# Editing a minibinder against an Aha1-like protein

The target was the Activator of Hsp90 ATPase homologue 1/2-like C-terminal domain-containing protein from *Phaeocystidibacter marisrubri*.

Target sequence: MEFTIETKLPASPDDVFDAWLSSEKHSAMTGSPAHVSAEVGGRFHAWNQYISGTNLEIDRKTRILQAWRTTDFKQKTEDSLVEITFQKSGEGCLVTIHHSHLSSDGAKYKKGWEDYYFDPMERYFLSL

Starting binder sequence: GEEERQARIAALKARMQGLTPLALKVMKKLSEEGDLSPETVGEHFALKKAFDEAYEALKAAMQ

Here is the predicted structure of the unmutated complex.
């Protein structure tokens, strides 16, 4: 199954993109430990160890494609795909997440993105 | 006036920026070190409350 969600953030696309691929800023904006490689083929962990995966494609400052899983995935389940795009929208950034290659119970991640990423990211960037 | 409003906005932003690393440090104690003591759990919720209150005040001031 798959879905697309979006939010507008009060920060430049460059700043949001850079924060996604920064261990320090990703941790600060979510409020939970993250360890993120900024390189294609690099690994990441976020929300402590709950989220993990691999950077598959990185289009500088505009788009990231990640193989993505959580500890709720069964050991034999393939990673899902998360495509994140960053577009200028007025004084801010339109962030779009396309989440695909999910099993049928993956619909729960739609609200998870809103509650655990979009909402805290808005709070973080508004504070800067 | 507008000068007072901008000073309040700046103060609220500074408060949130100061709370962010403190909240993350406590979250690391809970999640990475397994410290579930009443003191650490209490600190976690106190910092979360303080941050959320500052955020709501910031939104109100920016109206």
């Amino acid at each position: 199954m798959e879905f697309t969600i979006e939010t507008k953030l009060p920060a430049s696309p460059d700043d949001v993109f850079d924060a996604w691929l920064s261990s320090e800023k990703h941790s600060a904006m979510t409020g939970s430990p993250a360890h993120v490689s900024a390189e294609v083929g690099g690994r990441f962990h976020a929300w402590n160890q709950y989220i993990s995966g691999t950077n598959l494609e990185i289009d500088r400052k505009t788009r990231i494609l990640q193989a993505w899983r959580t500890t709720d995935f069964k050991q034999k389940t393939e990673d899902s795909l998360v495509e994140i795009t960053f577009q200028k929208s007025g004084e801010g950034c339109l962030v779009t997440i396309h989440h695909s290659h999910l099993s049928s119970d993956g619909a729960k991640y739609k609200k998870g993105w809103e509650d655990y990423y979009f909402d805290p990211m808005e709070r973080y960037f508004l504070s800067l | 006036g507008e000068e007072e409003r901008q000073a309040r906005i700046a103060a609220l932003k500074a408060r949130m920026q100061g709370l962010t690393p403190l909240a993350l440090k406590v979250m690391k104690k809970l999640s990475e070190e397994g410290d579930l003591s009443p003191e650490t759990v209490g600190e976690h919720f106190a910092l979360k409350k303080a941050f959320d209150e500052a955020y709501e005040a910031l939104k109100a001031a920016m109206q």

All structures and effects on binding described here were computed, not measured.

## Round 1: Lys28→Tyr/Glu32→Phe/Tyr55→Trp

Lys28→Tyr/Glu32→Phe/Tyr55→Trp produced much weaker predicted binding than the starting design, which remained the current lead. On the binder's first helix, Lys28 and Glu32 had rested against target Pro33, while Tyr55 on the second helix lay against target Arg123 and Leu126. Aromatic rings often stack well on proline, but this bulkier variant could not be placed reliably on the target.

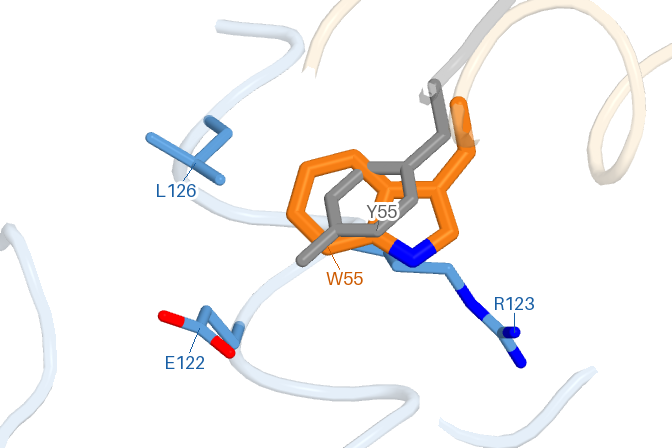
Tyr55→Trp near target Glu122, Arg123 and Leu126, with the old side chain gray, the new one orange and the target residues blue. Only one of the repeated predictions is pictured each time, with dashes for its possible hydrogen bonds; only those that persist from model to model count as bonds in the text.

## Round 2: Thr20→Leu/Tyr55→Trp

Once Thr20→Leu/Tyr55→Trp was made, the modelled interaction was severely undermined. Thr20, on the first helix, had touched target Ala28, and the variant had no dependable binding mode. Trp55 was common to both rounds, suggesting that an indole fitted poorly beside target Arg123 and Leu126, although it was never tested alone.

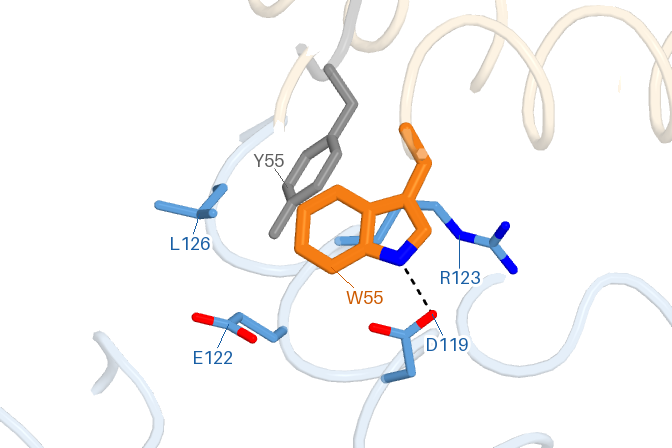
Tyr55→Trp beside target Asp119, Glu122, Arg123 and Leu126.

## Round 3: Gln17→Ile/Leu24→Met

When Gln17→Ile/Leu24→Met was applied, binding was predicted to weaken sharply. Along the first helix, Gln17 had hydrogen-bonded to the backbone of target Ser127, and Leu24 had nestled against target Ser27, Ser32 and Pro33. Isoleucine's side chain cannot hydrogen-bond and methionine is more flexible than leucine, but with no credible complex either explanation remained a guess.

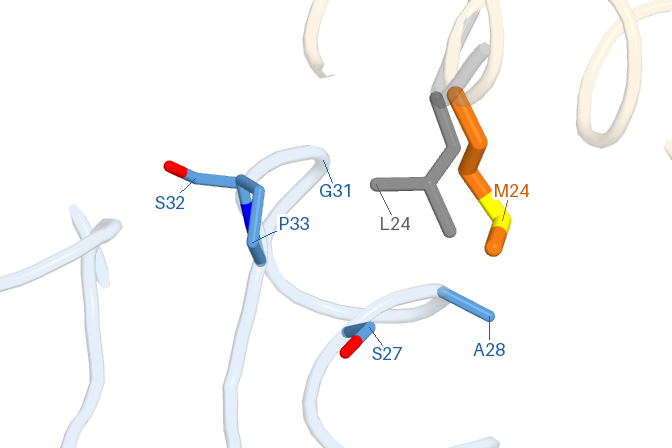
Leu24→Met overlaid on the earlier pose, with target Ser27, Ala28 and Gly31 to Pro33.

## Round 4: Leu24→Val/Glu32→Ala

Leu24→Val/Glu32→Ala gave far weaker computed binding. Both edits shortened binder side chains that had reached target Pro33, and the binder's position became uncertain. Loss of packing against that target loop was a plausible cause.

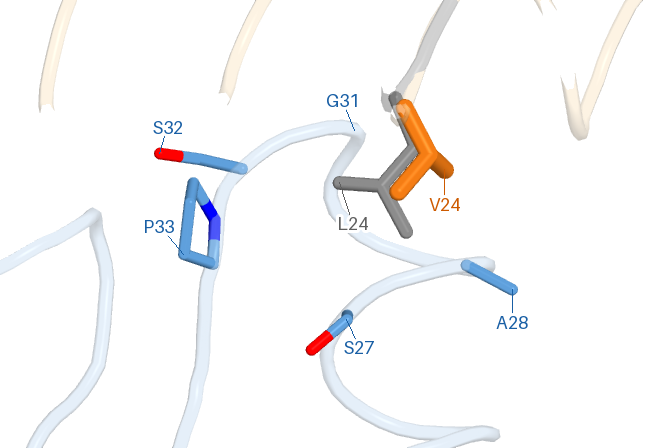
Leu24→Val on the earlier pose, near target Ser27, Ala28 and Gly31 to Pro33.

## Round 5: Leu24→Thr/Lys28→Asp

With Leu24→Thr/Lys28→Asp in place, the predicted interaction was badly impaired. No convincing complex emerged. Leucine and the long stem of lysine had both offered hydrocarbon to target Pro33, a surface that the shorter, polar replacements probably could not supply.

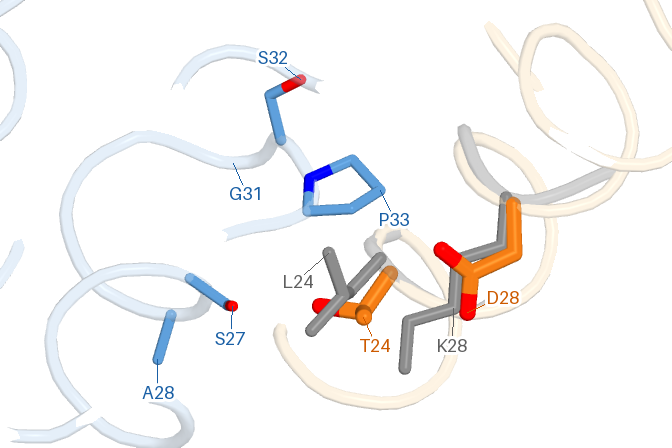
Leu24→Thr/Lys28→Asp on the earlier pose, facing target Ser27, Ala28 and Gly31 to Pro33.

## Round 6: Met16→Gln/Leu24→Glu

After Met16→Gln/Leu24→Glu, the hold on the target was expected to weaken greatly. Met16, on the first helix, had leaned on target Ser127, so both edits made nonpolar contact residues polar. Burying a carboxylate at binder position 24 could be costly, though the model was too uncertain to show this. The starting design was still the current lead.

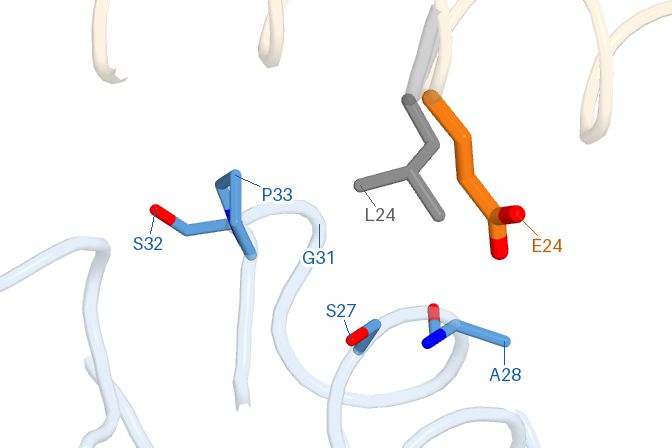
Leu24→Glu superposed on the earlier pose, by target Ser27, Ala28 and Gly31 to Pro33.

## Round 7: Glu32→Asp/Lys48→Gln

What Glu32→Asp/Lys48→Gln produced was much tighter predicted binding, and the variant became the current lead. Where Glu32 had simply rested on target Pro33, the shorter Asp32 hydrogen-bonded to His35 on a target strand. On the second helix, Lys48 had lacked a consistent partner, whereas neutral Gln48 settled against target Gly31.

The first helix also rearranged its contacts. Binder Leu24 exchanged target Ser32 for target Glu24 and Ala28, and binder Met27 gained target Ser27, while binder Thr20 and Ser31 lost their packing against target Ala28 and Asn48, respectively. The gain could have come from either edit or both.

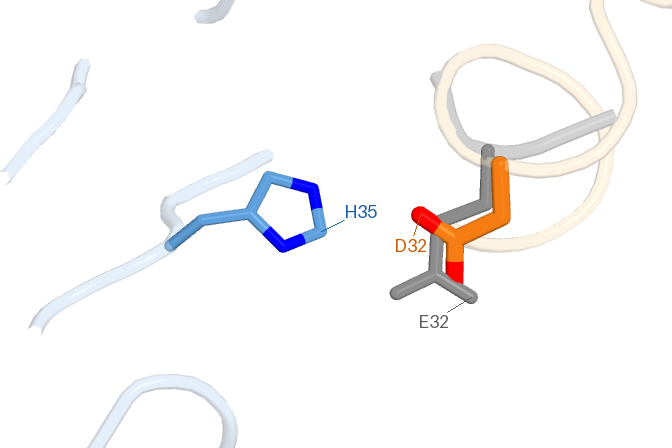
Glu32→Asp beside target His35, with the old binder overlaid on the new pose.

## Round 8: Lys29→Arg/Glu56→Tyr

Once Lys29→Arg/Glu56→Tyr was introduced, the modelled interaction fell far below that of the current lead. Neither position, one on each helix, engaged the target consistently before or after. Elsewhere, binder Gln17 lost its hydrogen bond to target Ser127 and binder Thr20 gained one, among other shifts that did not clearly explain so large a drop.

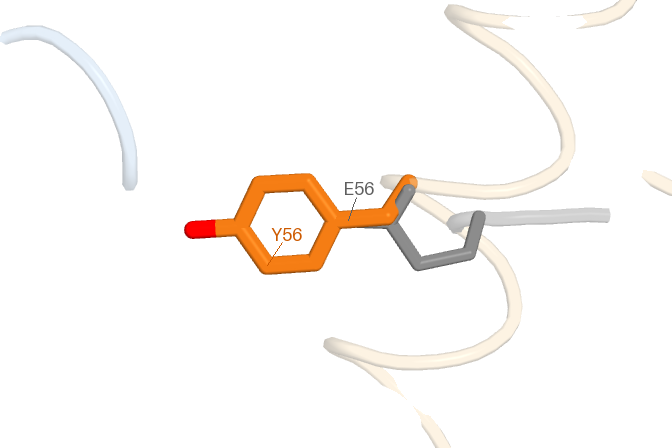
Glu56→Tyr, with no target residue near enough to draw.

## Round 9: Leu36→Gln/Ala54→Leu/Glu56→Tyr

When Leu36→Gln/Ala54→Leu/Glu56→Tyr was applied, binding was predicted to strengthen, and all three edits passed into the current lead. Position 36 lay in the binder's loop and the others on its second helix, none in sustained contact with the target. Yet binder Gln48 gained a hydrogen bond to target Arg123, and binder Tyr55 both packed against and hydrogen-bonded to target Glu122, while binder Leu24 lost target Ser27.

The edits may have adjusted how the second helix sat. Tyr56 had also been present in the previous round, so it did not decide the outcome by itself.

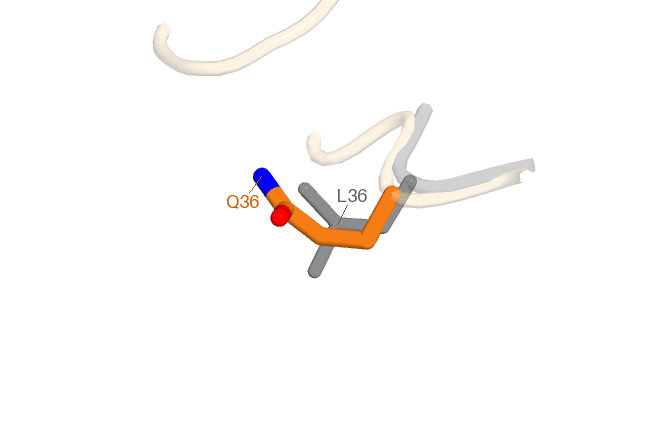
Leu36→Gln, with no target residue within drawing range.

## Round 10: Gln48→Met/Phe51→Leu/Lys59→Arg

Gln48→Met/Phe51→Leu/Lys59→Arg yielded much weaker predicted binding than the new current lead. On the second helix, Met48 still touched target Gly31 but lost the hydrogen bond to target Arg123, and Leu51 only grazed that arginine, against which Phe51 had lain. Arg59, replacing a lysine at the edge of the interface, formed a salt bridge with target Asp119. That apparently could not compensate for the looser grip on the arginine.

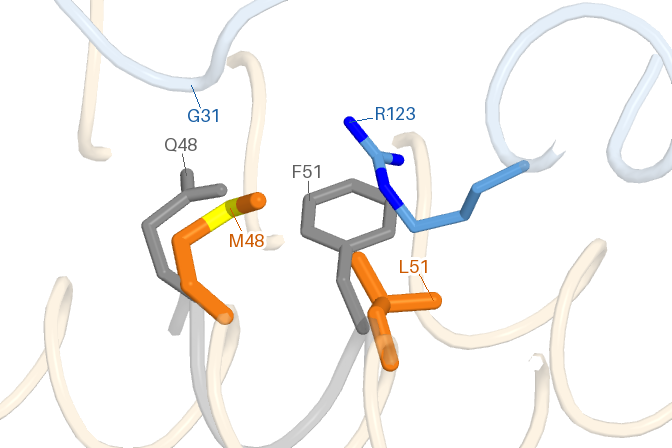
Gln48→Met/Phe51→Leu with target Gly31 and Arg123.

## Round 11: Leu24→Tyr/Tyr55→Phe

Once Leu24→Tyr/Tyr55→Phe was made, the computed interaction was heavily undermined. The binder had no trustworthy placement. Tyrosine may have been too large for leucine's spot against target Glu24 and Ala28, and Phe55 lacked a hydroxyl to hydrogen-bond with target Glu122. The two effects could not be separated.

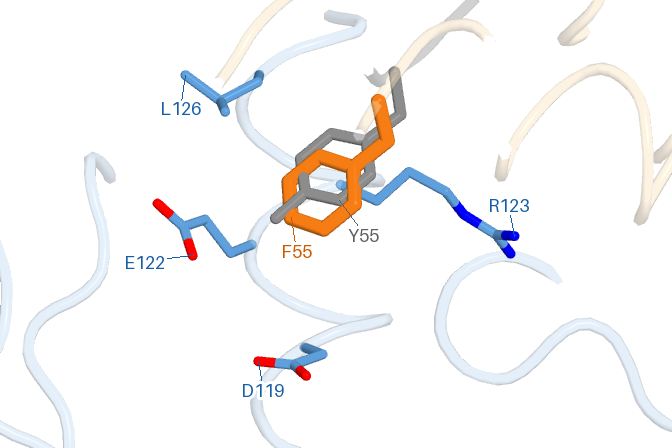
Tyr55→Phe near target Asp119, Glu122, Arg123 and Leu126.

## Round 12: Ala11→Ser/Lys29→Arg

With Ala11→Ser/Lys29→Arg applied, binding was expected to persist about unchanged, and the edits were not kept. Both first-helix positions stayed out of the interface. Since Arg29 was tolerated here and Tyr56 was already present, the drop in round 8 seemed to depend on the surrounding sequence or on variability in the prediction.

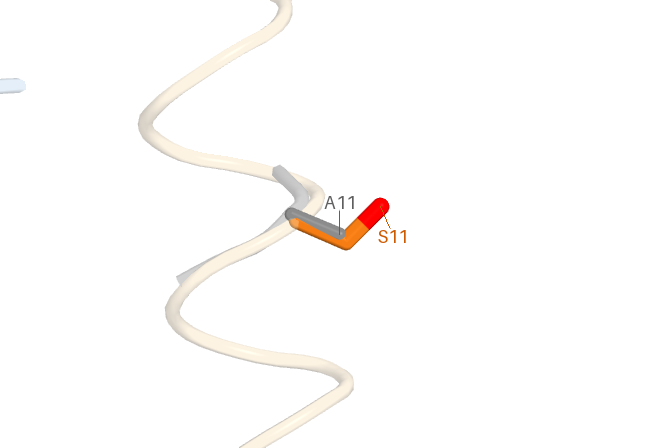
Ala11→Ser, with no target residue close enough to show.

## Round 13: Leu24→Met/Asp32→Gly/Met62→Phe

Leu24→Met/Asp32→Gly/Met62→Phe resulted in far weaker modelled binding. Met24 kept leucine's contacts and added target Ser27, and Phe62, near the end of the second helix, still met target Leu126. The clearest loss was the hydrogen bond from Asp32 to target His35, with Gly32 bonding through its backbone to target Asn48 instead. That exchange, perhaps with glycine's poor helix propensity, was a likely contributor.

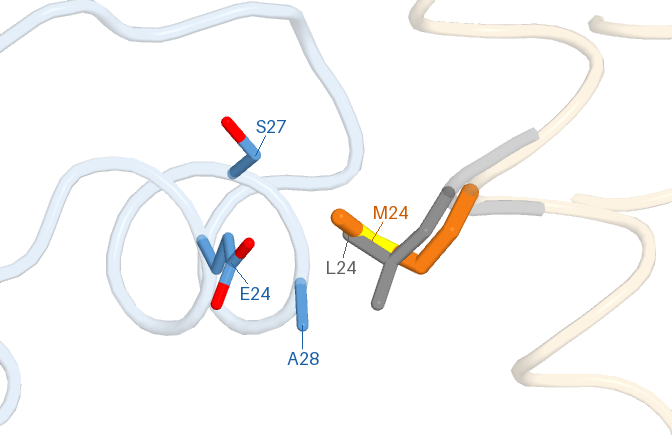
Leu24→Met beside target Glu24, Ser27 and Ala28.

## Round 14: Met27→Pro/Asp32→Trp/Asp52→Glu

Once Met27→Pro/Asp32→Trp/Asp52→Glu was in place, the predicted interaction was drastically weakened. No well-defined complex remained. Binder Met27 had spanned target Ser27, Gly31, Ser32 and Pro33, and proline would both shorten that reach and strain the first helix. Trp32 removed the carboxylate facing target His35, while Glu52 lengthened the second-helix side chain that had formed a salt bridge with target Arg123. Any of these might have sufficed.

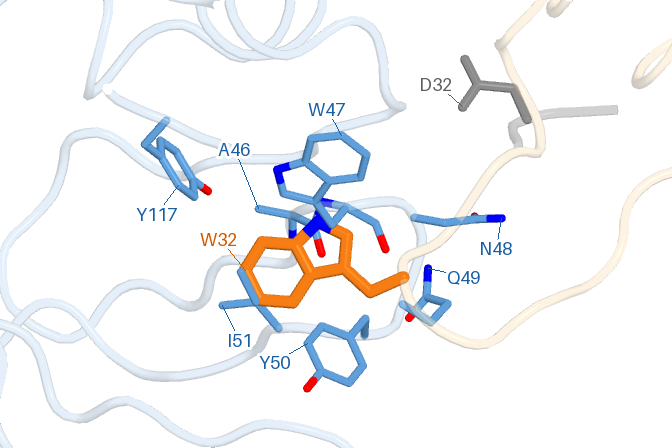
Asp32→Trp overlaid on the earlier pose, with target Ala46 to Ile51 and Tyr117.

## Round 15: Leu22→Gln/Glu33→Asp

When Leu22→Gln/Glu33→Asp was applied, predicted binding stayed about level, and the current lead was retained. Neither first-helix position had a regular partner on the target in either design, which probably explained why even trading a hydrophobic side chain for a polar one mattered little.

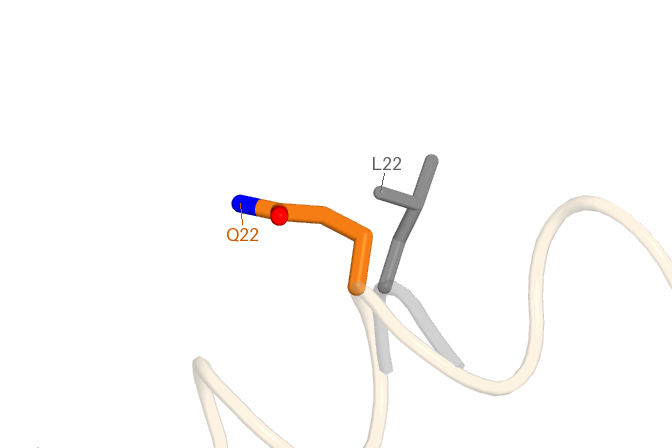
Leu22→Gln, with no target residue near enough to appear.

## Round 16: His44→Arg/Phe51→Trp

His44→Arg/Phe51→Trp produced weaker computed binding. On the second helix, Arg44 preserved histidine's hydrogen bond to the backbone of target Gly31. Trp51, however, lay against target Tyr124 in place of Arg123. Binder Asp52 lost its salt bridge to that arginine, and binder Gln48 lost both its contacts. The larger ring may have disturbed this whole cluster, though a contribution from Arg44 could not be excluded.

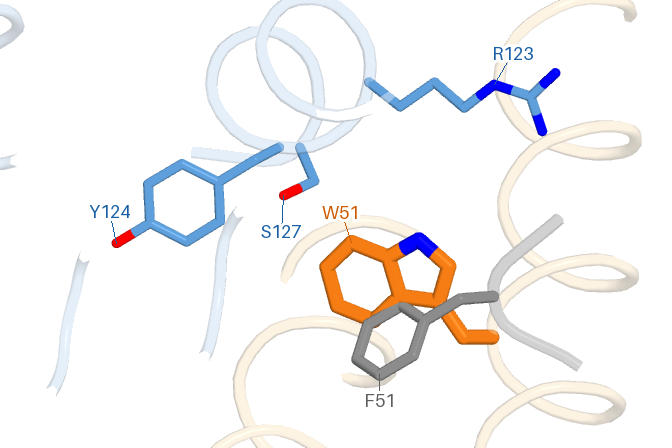
Phe51→Trp among target Arg123, Tyr124 and Ser127.

## Round 17: Met27→Leu/Gln48→Arg/Lys59→Glu

Once Met27→Leu/Gln48→Arg/Lys59→Glu was made, the modelled interaction was weakened. The binder adopted a different pose, with Leu27 against target Glu78 and Asp79, and its Glu59 hydrogen-bonded to target His35. Binder Arg48 formed a salt bridge with target Asp79 but also pressed against the like-charged target Arg69. In the former pose it would have faced target Arg123, a possible reason for the move.

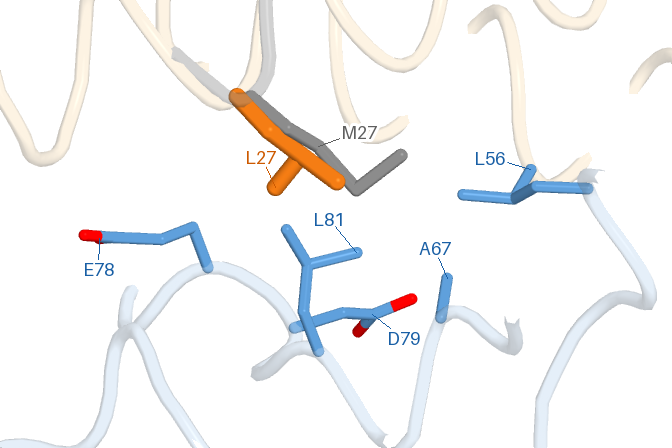
Met27→Leu near target Leu56, Ala67, Glu78, Asp79 and Leu81, with the old binder overlaid on the new pose.

## Round 18: His44→Thr/Leu58→Ile

After His44→Thr/Leu58→Ile, binding was expected to weaken steeply. The variant could not be positioned with any certainty. Threonine may have been too short to reach the backbone of target Gly31, as histidine and arginine both had, and isoleucine reshaped a side chain that had rested on target Leu126. Both replacements are also β-branched, which could have destabilized the second helix.

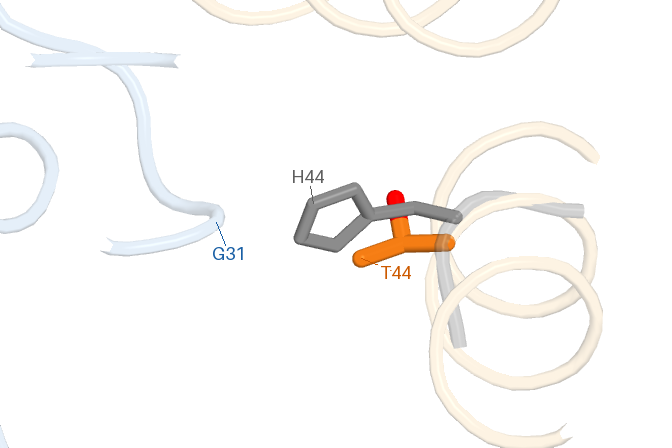
His44→Thr superposed on the earlier pose, beside target Gly31.

## Round 19: Asp52→Asn/Leu58→Met/Met62→Trp

Asp52→Asn/Leu58→Met/Met62→Trp gave much weaker predicted binding and was not kept. Neutral Asn52 made only a hydrogen bond to target Arg123 where there had been a salt bridge. Binder Met58 stayed against target Leu126, but the bulky Trp62 no longer held that contact. The lost charge pairing and packing probably outweighed a new contact between binder Met16 and the arginine.

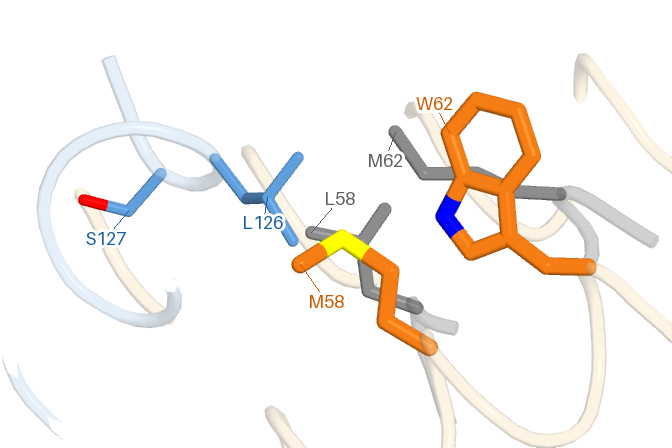
Leu58→Met/Met62→Trp with target Leu126 and Ser127.

## The resulting design

The best design came from round 9 and carried Glu32→Asp/Leu36→Gln/Lys48→Gln/Ala54→Leu/Glu56→Tyr. It was predicted to bind far better than the start, with a confidently modelled interface.

Final sequence: GEEERQARIAALKARMQGLTPLALKVMKKLSDEGDQSPETVGEHFALQKAFDELYYALKAAMQ

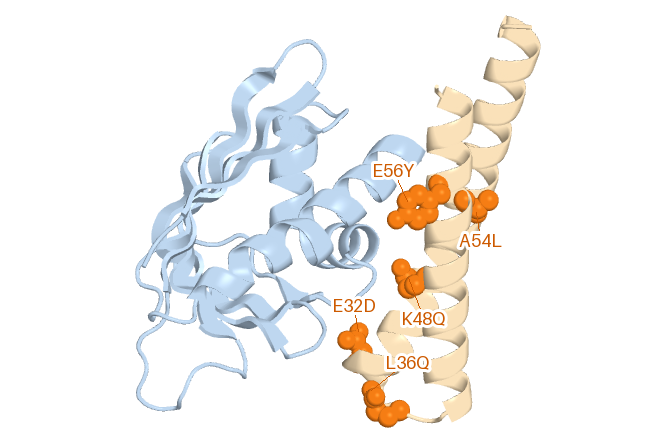
The whole final complex, with the target pale blue, the binder pale orange and side chains that differ from the start as orange spheres.

## What this target wants from a binder

The predictions favored surrounding target Arg123 with a neutral hydrogen-bonding glutamine at binder position 48, a phenylalanine ring at 51 and a short carboxylate at 52. Next to these, binder Tyr55 supplied packing and a hydrogen bond to target Glu122, and joined the aliphatic Leu58 and Met62 over target Leu126. Binder Lys13, Met16 and Gln17 held the target's C-terminal end through packing and hydrogen bonds to its backbone.

Along the target stretch from Glu24 to His35, they favored medium-sized hydrophobic side chains, leucine at binder position 24 and methionine at 27. Around these sat hydrogen-bonding groups: binder Ser31 and Asp32 for target His35, and binder His44 for the backbone of target Gly31.

The predictions disfavored every variant that replaced binder Leu24 or Tyr55, put tryptophan at a contact position, or loosened the cluster around target Arg123. Edits away from the interface accompanied gains, losses and no change, so they could not be assumed harmless. Because edits always came in combination, each preference for a single position remained an inference.